Student: The target is a peptidylprolyl isomerase from Aspergillaceae, with this sequence: MGVTKQTISPGNGTDFPNPGSMCAIDYTGALYDPSRADNHFMGKEFDSSRSRGPLEVNIGIGKVIKGWDQGVLQMSLGERAILTISSDSAYGQRGFAGLIPAHSDLVFDCHLVSIDGKSI

The starting design is a 93-residue minibinder: EKEVIEEKNKDISIKVEIEAVKEGDKYILRLTATIEDTKKKKKLRLVLDVEAENEDELKEQFEKVLNDSTLKRAVFGKFIKQFKEYLKKEEKQ

How does it sit?

Tutor: The structures and binding effects here are all computed predictions, not measurements. The binder's second helix lies across the target, with Thr70 against target Ile65 and Trp68, Leu71 against target Tyr91 and Phe96, Arg73 beside target Arg52, and Ala74 against target Asp47 and Leu99. From the first helix, Glu57 and Glu60 form salt bridges with target Arg94. This design is our parent sequence, and a mutant's swaps carry forward only if it outperforms the parent.

Student: What does E60D+D68M+L71F+K84L do?

Tutor: The modelled interface deteriorates. The shorter Asp60 loses the salt bridge to target Arg94. Met68 adds contact with target Lys63 and Phe71 with target Ile65, but the backbone hydrogen bond from 71 to target Tyr91 disappears, and binder Leu29, Leu31 and Val50 leave target Phe96. The blame cannot be divided among the swaps.

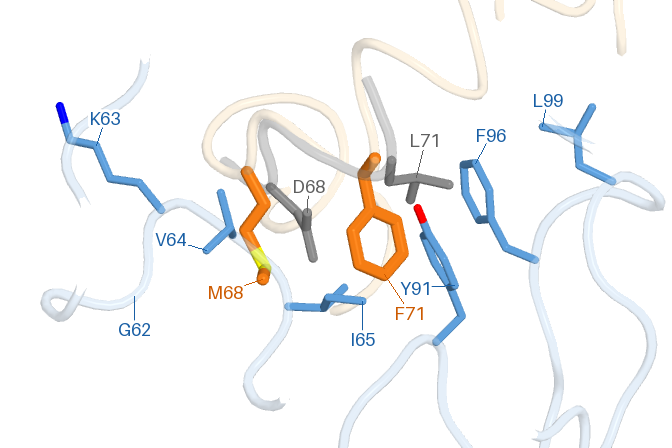
L71F and D68M near target Lys63, Ile65, Tyr91 and Phe96, with old side chains gray, new ones orange and target residues blue. Dashes in these pictures mark polar contacts in a single prediction; a bond that most other predictions lack is treated as absent in the text.

Student: And A74F alone?

Tutor: Predicted affinity is much lower. The ring reaches target Phe46 and Ile100, but Ala74's backbone hydrogen bond to target Asp47 is gone, as are binder Val75's contact with target Phe96 and binder Lys78's bond to target Gly98. The bulk probably displaces the helix.

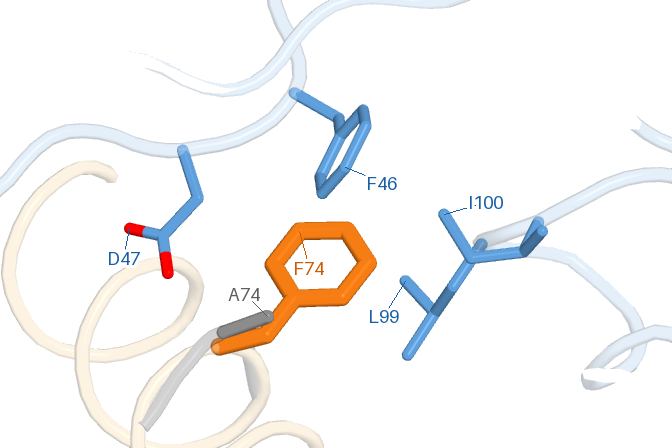
A74F with target Phe46, Asp47, Leu99 and Ile100.

Student: How about R73K?

Tutor: It underperforms badly in silico. Arg73 hydrogen-bonds with target Arg52 and Gly53, whereas Lys73 only rests against target Leu55. Binder Glu7 also loses its salt bridge to target Arg52. Positive charge alone evidently cannot reproduce arginine's arrangement.

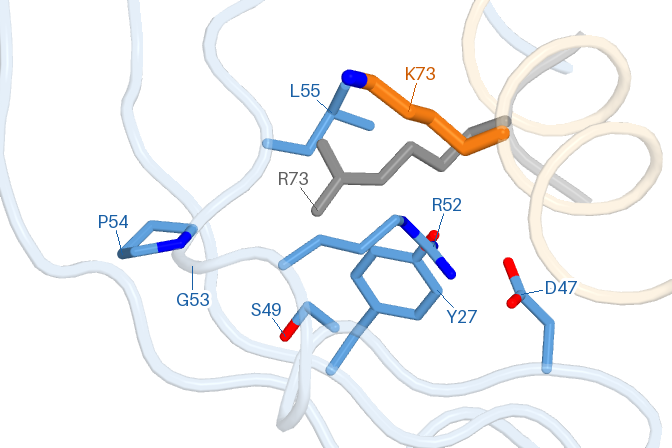
R73K with target Arg52, Gly53 and Leu55.

Student: What about E57Q+T70D+L71M+A74F?

Tutor: That is predicted to destabilize the complex severely, leaving no reliable pose to read contacts from. It includes A74F, already harmful alone, and Asp70 would bring a charge to where threonine meets the target's hydrophobic Ile65 and Trp68.

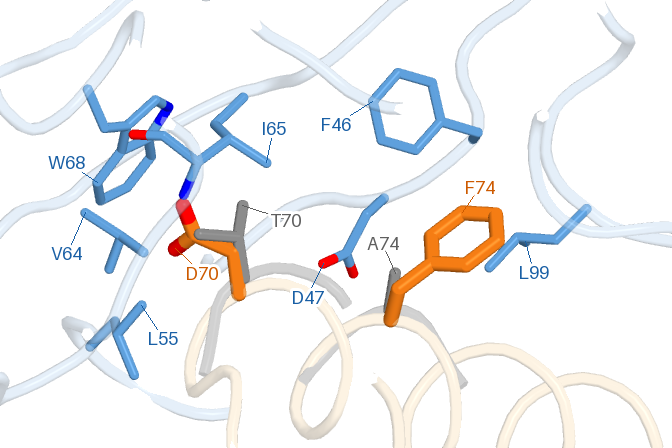
A74F and T70D laid onto the parent's pose, with target Phe46, Asp47, Ile65 and Trp68.

Student: And L31M+K64L+N67S+T70K?

Tutor: The modelled interface deteriorates sharply. Lys70 reaches target Tyr27 and Phe108 and pairs with target Asp47, but gives up threonine's hydrogen bond to the backbone of target Ile65. Binder Leu71 loses its bond to target Tyr91 too. Met31 stays on target Phe96, and Leu64 meets target Tyr91. I suspect the long lysine, though it isn't isolated.

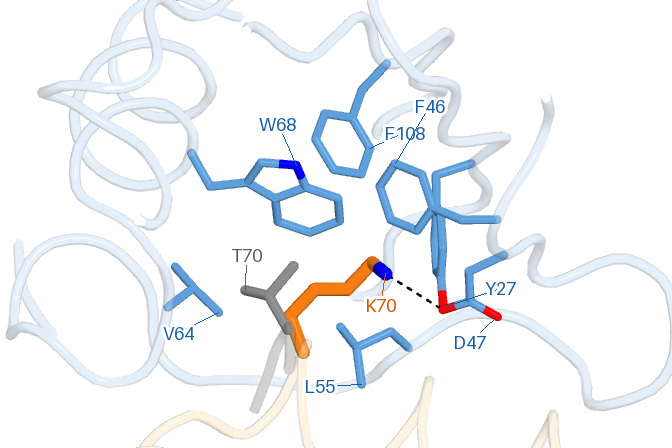
T70K with target Tyr27, Asp47, Trp68 and Phe108.

Student: Where does E7Q+Q61Y+D68W+K84Y land?

Tutor: Far below the parent in predicted affinity, with its placement uncertain. Gln7 lacks the charge that paired with target Arg52, and tryptophan may crowd the loop position beside target Val64, but these are guesses.

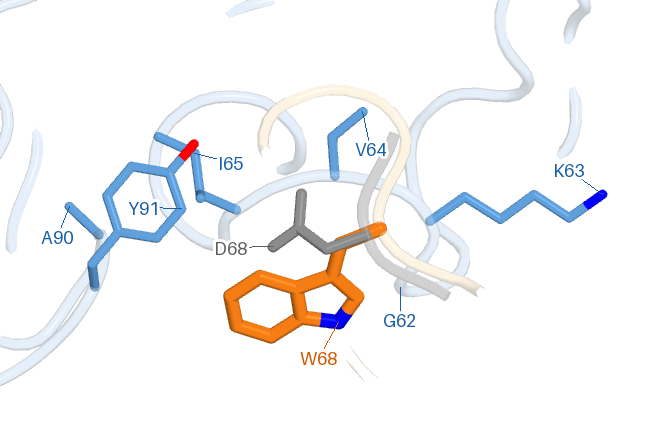
D68W with target Lys63, Val64 and Tyr91.

Student: How does Q61E+K64S+R73L+A74N fare?

Tutor: It greatly underperforms in silico, and no dependable pose emerges. Leucine cannot make Arg73's side-chain hydrogen bonds, and Asn74 would set a polar amide against target Leu99. Either could contribute.

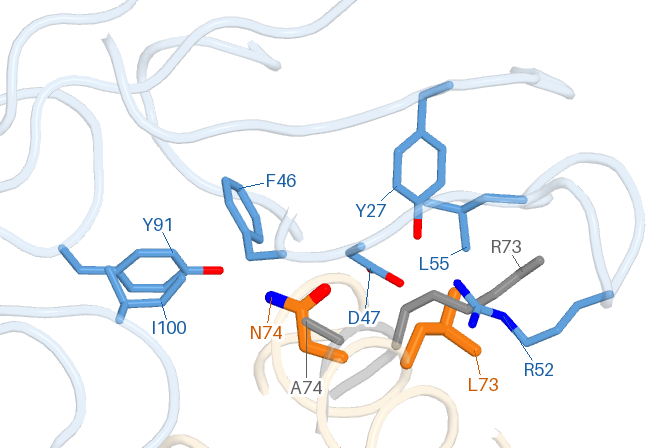
R73L and A74N with target Asp47, Arg52, Leu55 and Ile100.

Student: And E7P+E57F+Q61R+D68F?

Tutor: Predicted affinity drops steeply. The salt bridges from Glu7 to target Arg52 and from Glu57 to target Arg94 both vanish, although Phe57 still lies against that arginine. Phe68 only grazes the target loop around Val64, so its larger surface seems to buy little.

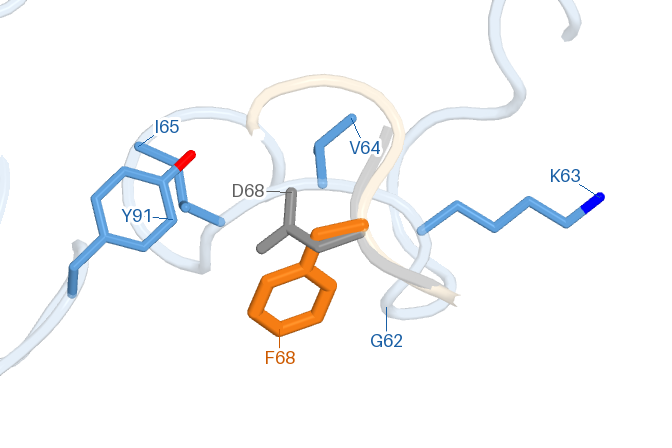
D68F with target Gly62, Lys63, Val64, Ile65 and Tyr91.

Student: What does G77H do?

Tutor: The modelled interface improves, and this becomes the parent sequence. Gly77, in the second helix, hardly reached target Arg52, while histidine settles against target Asp47 and Ser48. Binder Arg73 gains a hydrogen bond to target Tyr27, though binder Val75 and Ile80 lose contacts. The ring probably fills unused space, and replacing glycine may also steady the helix.

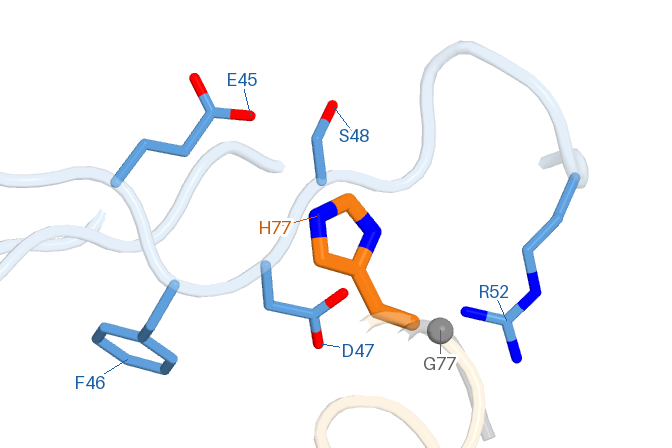
G77H with target Phe46, Asp47, Ser48 and Arg52.

Student: What about E53L+E57K+Q61L+R73L?

Tutor: It is predicted to destabilize the complex strongly. Lys57 loses the salt bridge and carries the same charge as target Arg94. Leu73 still touches target Arg52 and Leu55, but without arginine's hydrogen bonds, and binder Glu7 no longer pairs with target Arg52. Leucines 53 and 61 keep their predecessors' contacts.

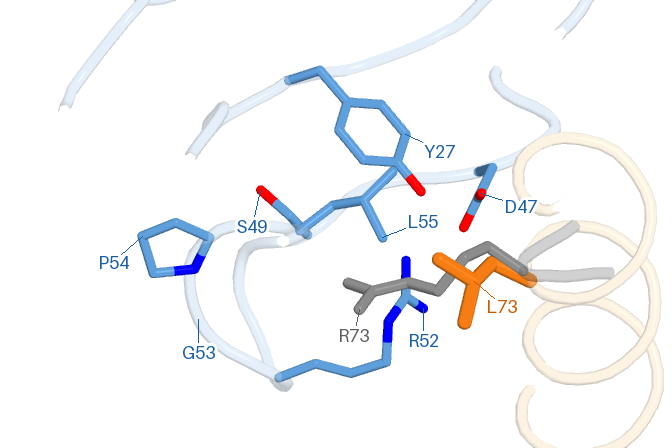
R73L with target Tyr27, Arg52, Gly53 and Leu55.

Student: And K42R+D68N+A74V+K88A?

Tutor: This mutant underperforms in silico. Val74 touches target Phe46, Asp47 and Leu99 as alanine does in the parent, but loses the backbone hydrogen bond to Asp47. Asn68 stays against target Val64, and positions 42 and 88 make no lasting contact either way. The cause remains unclear.

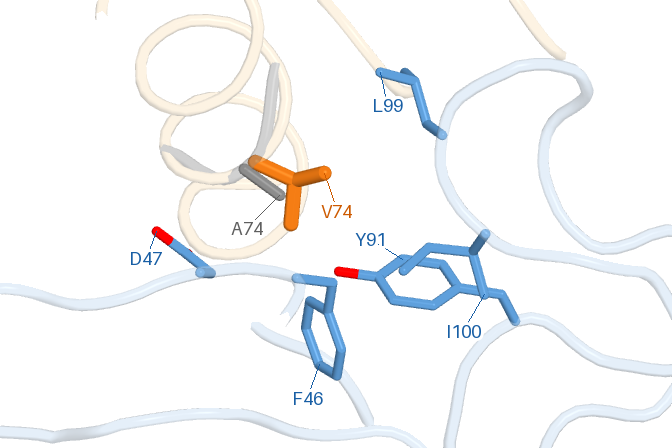
A74V with target Phe46, Asp47, Leu99 and Ile100.

Student: How about E7V+S69A+L71V+A74N?

Tutor: Predicted affinity is far lower, and the binder has no well-defined position. Val7 cannot form a salt bridge with target Arg52, and Asn74 again puts a polar group at a largely hydrophobic spot. The swaps beside target Leu55 and Tyr91, at 69 and 71, might matter too.

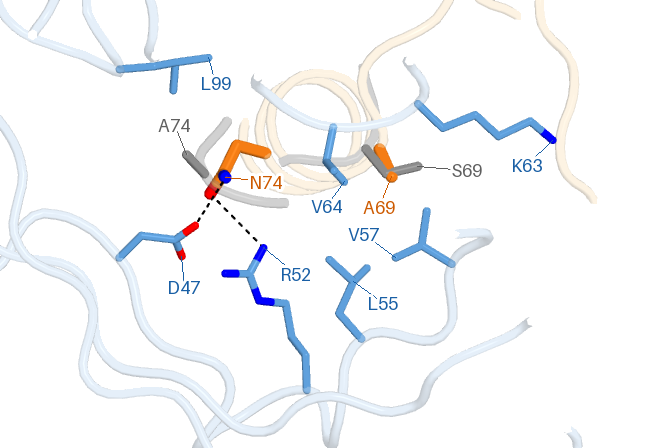
S69A and A74N with target Asp47, Leu55, Lys63 and Leu99.

Student: What happens with I12L+D68N+R73G+A74V?

Tutor: It is predicted to stabilize the complex, so all four swaps enter the parent sequence. Gly73 gives up arginine's contacts, yet Val74 now keeps the backbone bond to target Asp47 and adds target Ile100. Binder Asn9 bonds to target Ser51, while Leu12 stays off the interface. D68N and A74V also appeared in the underperforming K42R mutant, so context matters. Perhaps glycine lets the helix settle around valine and relieves repulsion from target Arg52, whereas lysine and leucine lose arginine's bonds but still take up room.

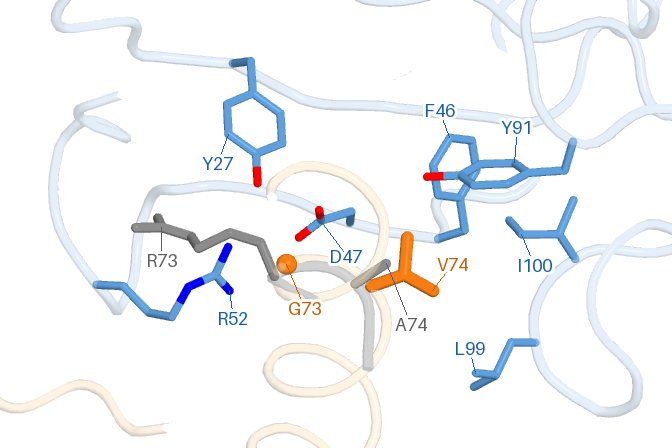
A74V and R73G with target Phe46, Asp47, Arg52, Leu99 and Ile100.

Student: And T70Y alone?

Tutor: The modelled interface deteriorates drastically, with no trustworthy pose. Thr70 fits against target Val64, Ile65 and Trp68 and hydrogen-bonds to the Ile65 backbone. Tyrosine is probably too large to do the same, and the aspartate and lysine mutants also point toward a small, neutral residue here.

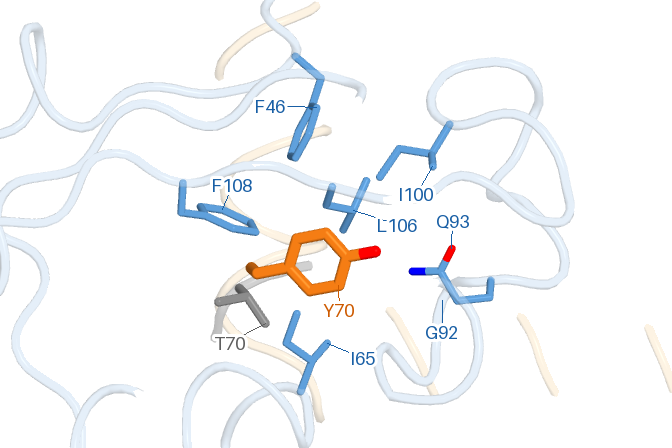
T70Y with target Phe46, Ile65, Ile100 and Phe108.

Student: What of E60L+S69K+V74L+F76W?

Tutor: Predicted affinity is lower. Leu60 forfeits the salt bridge to target Arg94, though binder Glu53 picks one up, and binder Asn9 loses its bond to target Ser51. Lys69 and Trp76 keep the old contacts, and Leu74 adds target Tyr91. These changes don't single out a cause.

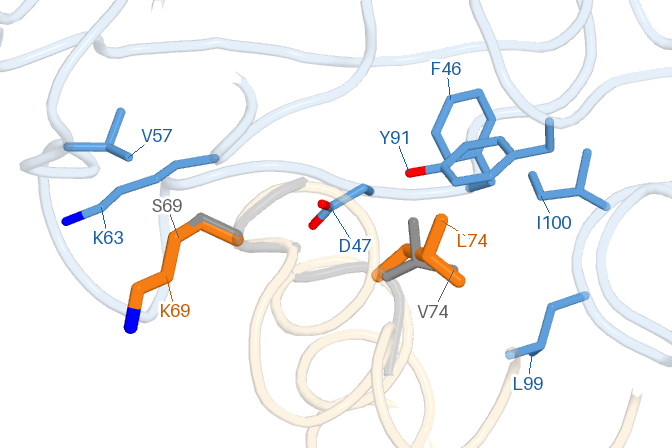
V74L and S69K with target Phe46, Val57, Lys63, Tyr91 and Leu99.

Student: And V65Q+L71M+F76S+H77Q?

Tutor: It underperforms by a wide margin in silico, and its pose is unresolved. Gln65 and Ser76 replace hydrophobic groups that lay against target Phe96 and Arg52, respectively. Gln77 removes the ring that sat on target Phe46, Asp47 and Ser48. Lost packing is a plausible explanation.

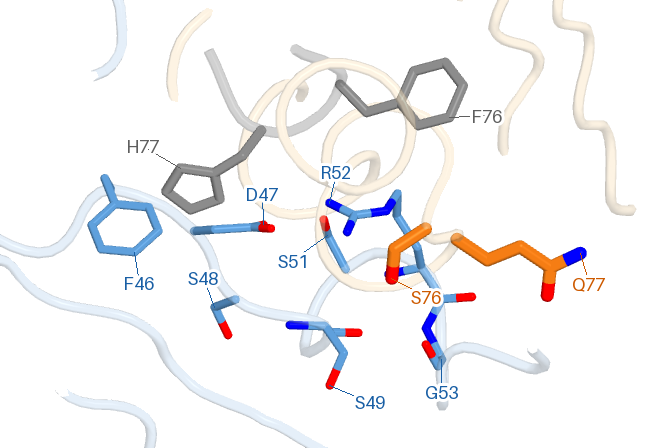
H77Q and F76S laid onto the parent's pose, with target Asp47, Ser48 and Arg52.

Student: How does N9H+F62Y+K64L+L71A do?

Tutor: The modelled interface improves, making this the parent sequence. His9 trades a hydrogen bond for packing along target Ser51, Arg52 and Gly53. Leu64 meets target Phe96, where lysine had no stable contact, and Ala71 keeps leucine's partners, including the backbone bond to target Tyr91. Tyr62 stays off the target. Binder Gln61 now bonds to the backbone of target Gly95 and Ala97, while binder Leu29 and Val50 leave target Phe96. The smaller Ala71 may let that loop nestle against the first helix, but no swap can take sole credit.

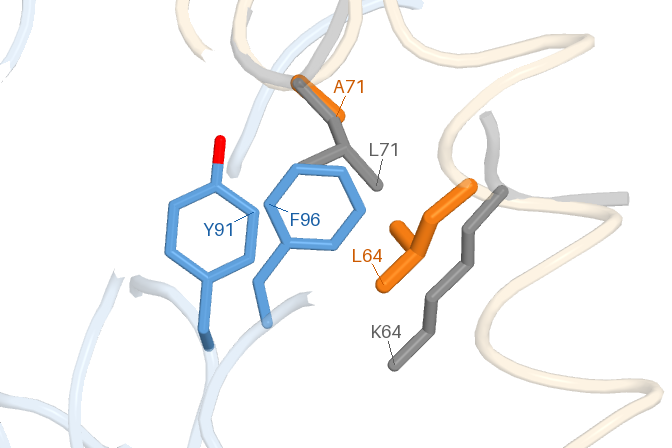
L71A and K64L with target Tyr91 and Phe96.

Student: What about H9N+A71W+V74F+H77K?

Tutor: That is predicted to destabilize the complex greatly, and no credible pose results. Large rings replace the compact side chains at 71 and 74, beside target Tyr91 and Phe46, and both histidines are removed. Crowding seems likely, given A74F's behavior alone.

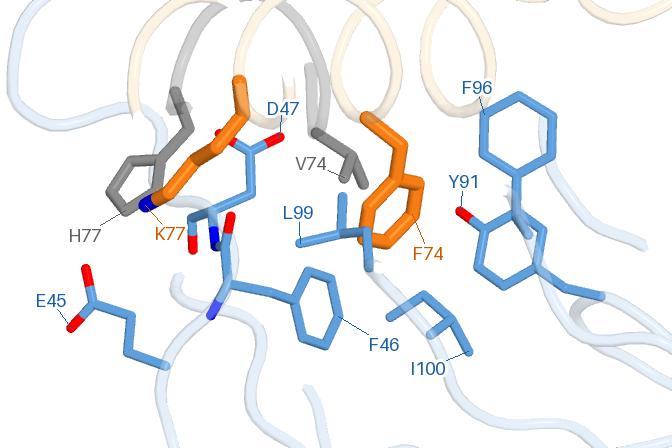
V74F and H77K with target Phe46, Asp47, Leu99 and Ile100.

Student: And E7D+V50L+E57Q+K84E?

Tutor: Predicted affinity is essentially unchanged, so the parent stays. Asp7 gains a salt bridge to target Arg52, while Gln57 loses one to target Arg94. Leu50 moves from target Ala97 to Leu99, and Glu84 drops lysine's hydrogen bond to target Ser51. Gains and losses may cancel.

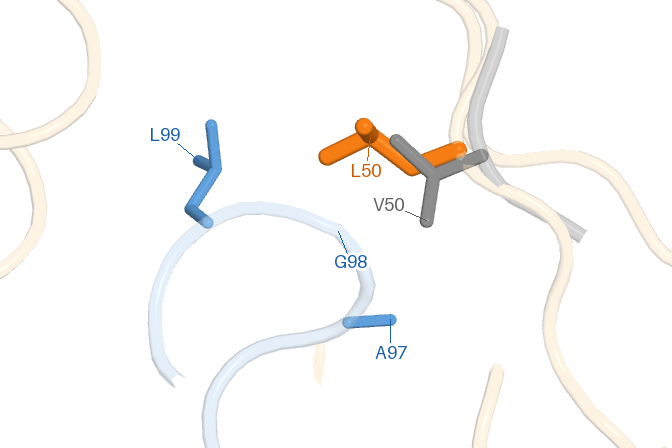
V50L with target Ala97, Gly98 and Leu99.

Student: Which design comes out best overall?

Tutor: The one carrying N9H+I12L+F62Y+K64L+D68N+L71A+R73G+A74V+G77H. Its predicted affinity is much higher than the starting design's, and its interface is modelled with confidence.

Its sequence is: EKEVIEEKHKDLSIKVEIEAVKEGDKYILRLTATIEDTKKKKKLRLVLDVEAENEDELKEQYELVLNNSTAKGVVFHKFIKQFKEYLKKEEKQ

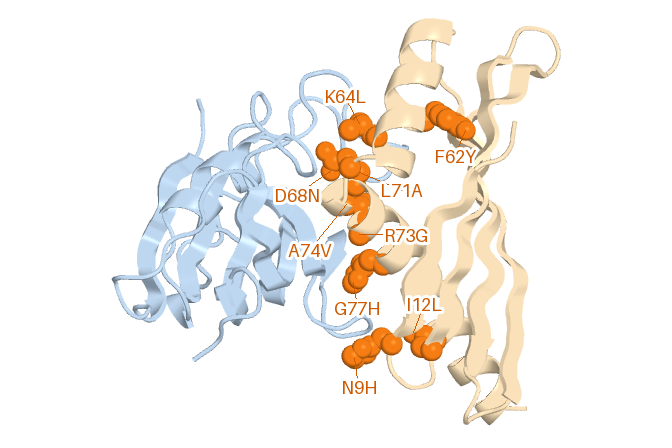
The final complex, with the target pale blue, the binder pale orange and side chains that differ from the start as orange spheres.

Student: So what does this target want from a binder?

Tutor: The predictions favor a closely seated second helix with compact side chains facing the target. They favor threonine at 70, bonded to the backbone of target Ile65, a small residue at 71 beside target Tyr91, and alanine or, in the right context, valine at 74 among target Phe46, Leu99 and Ile100. Histidine at 77, against target Asp47 and Ser48, is the only gain shown by a lone swap. At 73, glycine alongside Val74, or else arginine, is preferred to lysine or leucine.

Around that core, the best design covers target Phe96 with hydrophobic Leu64, Val65 and Val75, bonds to the same loop through Gln61, and sets His9 and Phe76 against target Arg52. Glutamates at 57 and 60 complement target Arg94, though neither is shown to be essential.

The predictions argue most clearly against aromatic rings at 70 and 74. Charge at 70, asparagine at 74 and bulk at 68 or 71 also look unfavorable, though those swaps always came with others. Touching more of the target tends not to help when it costs the helix its hydrogen bonds to target Asp47, Ile65 or Tyr91.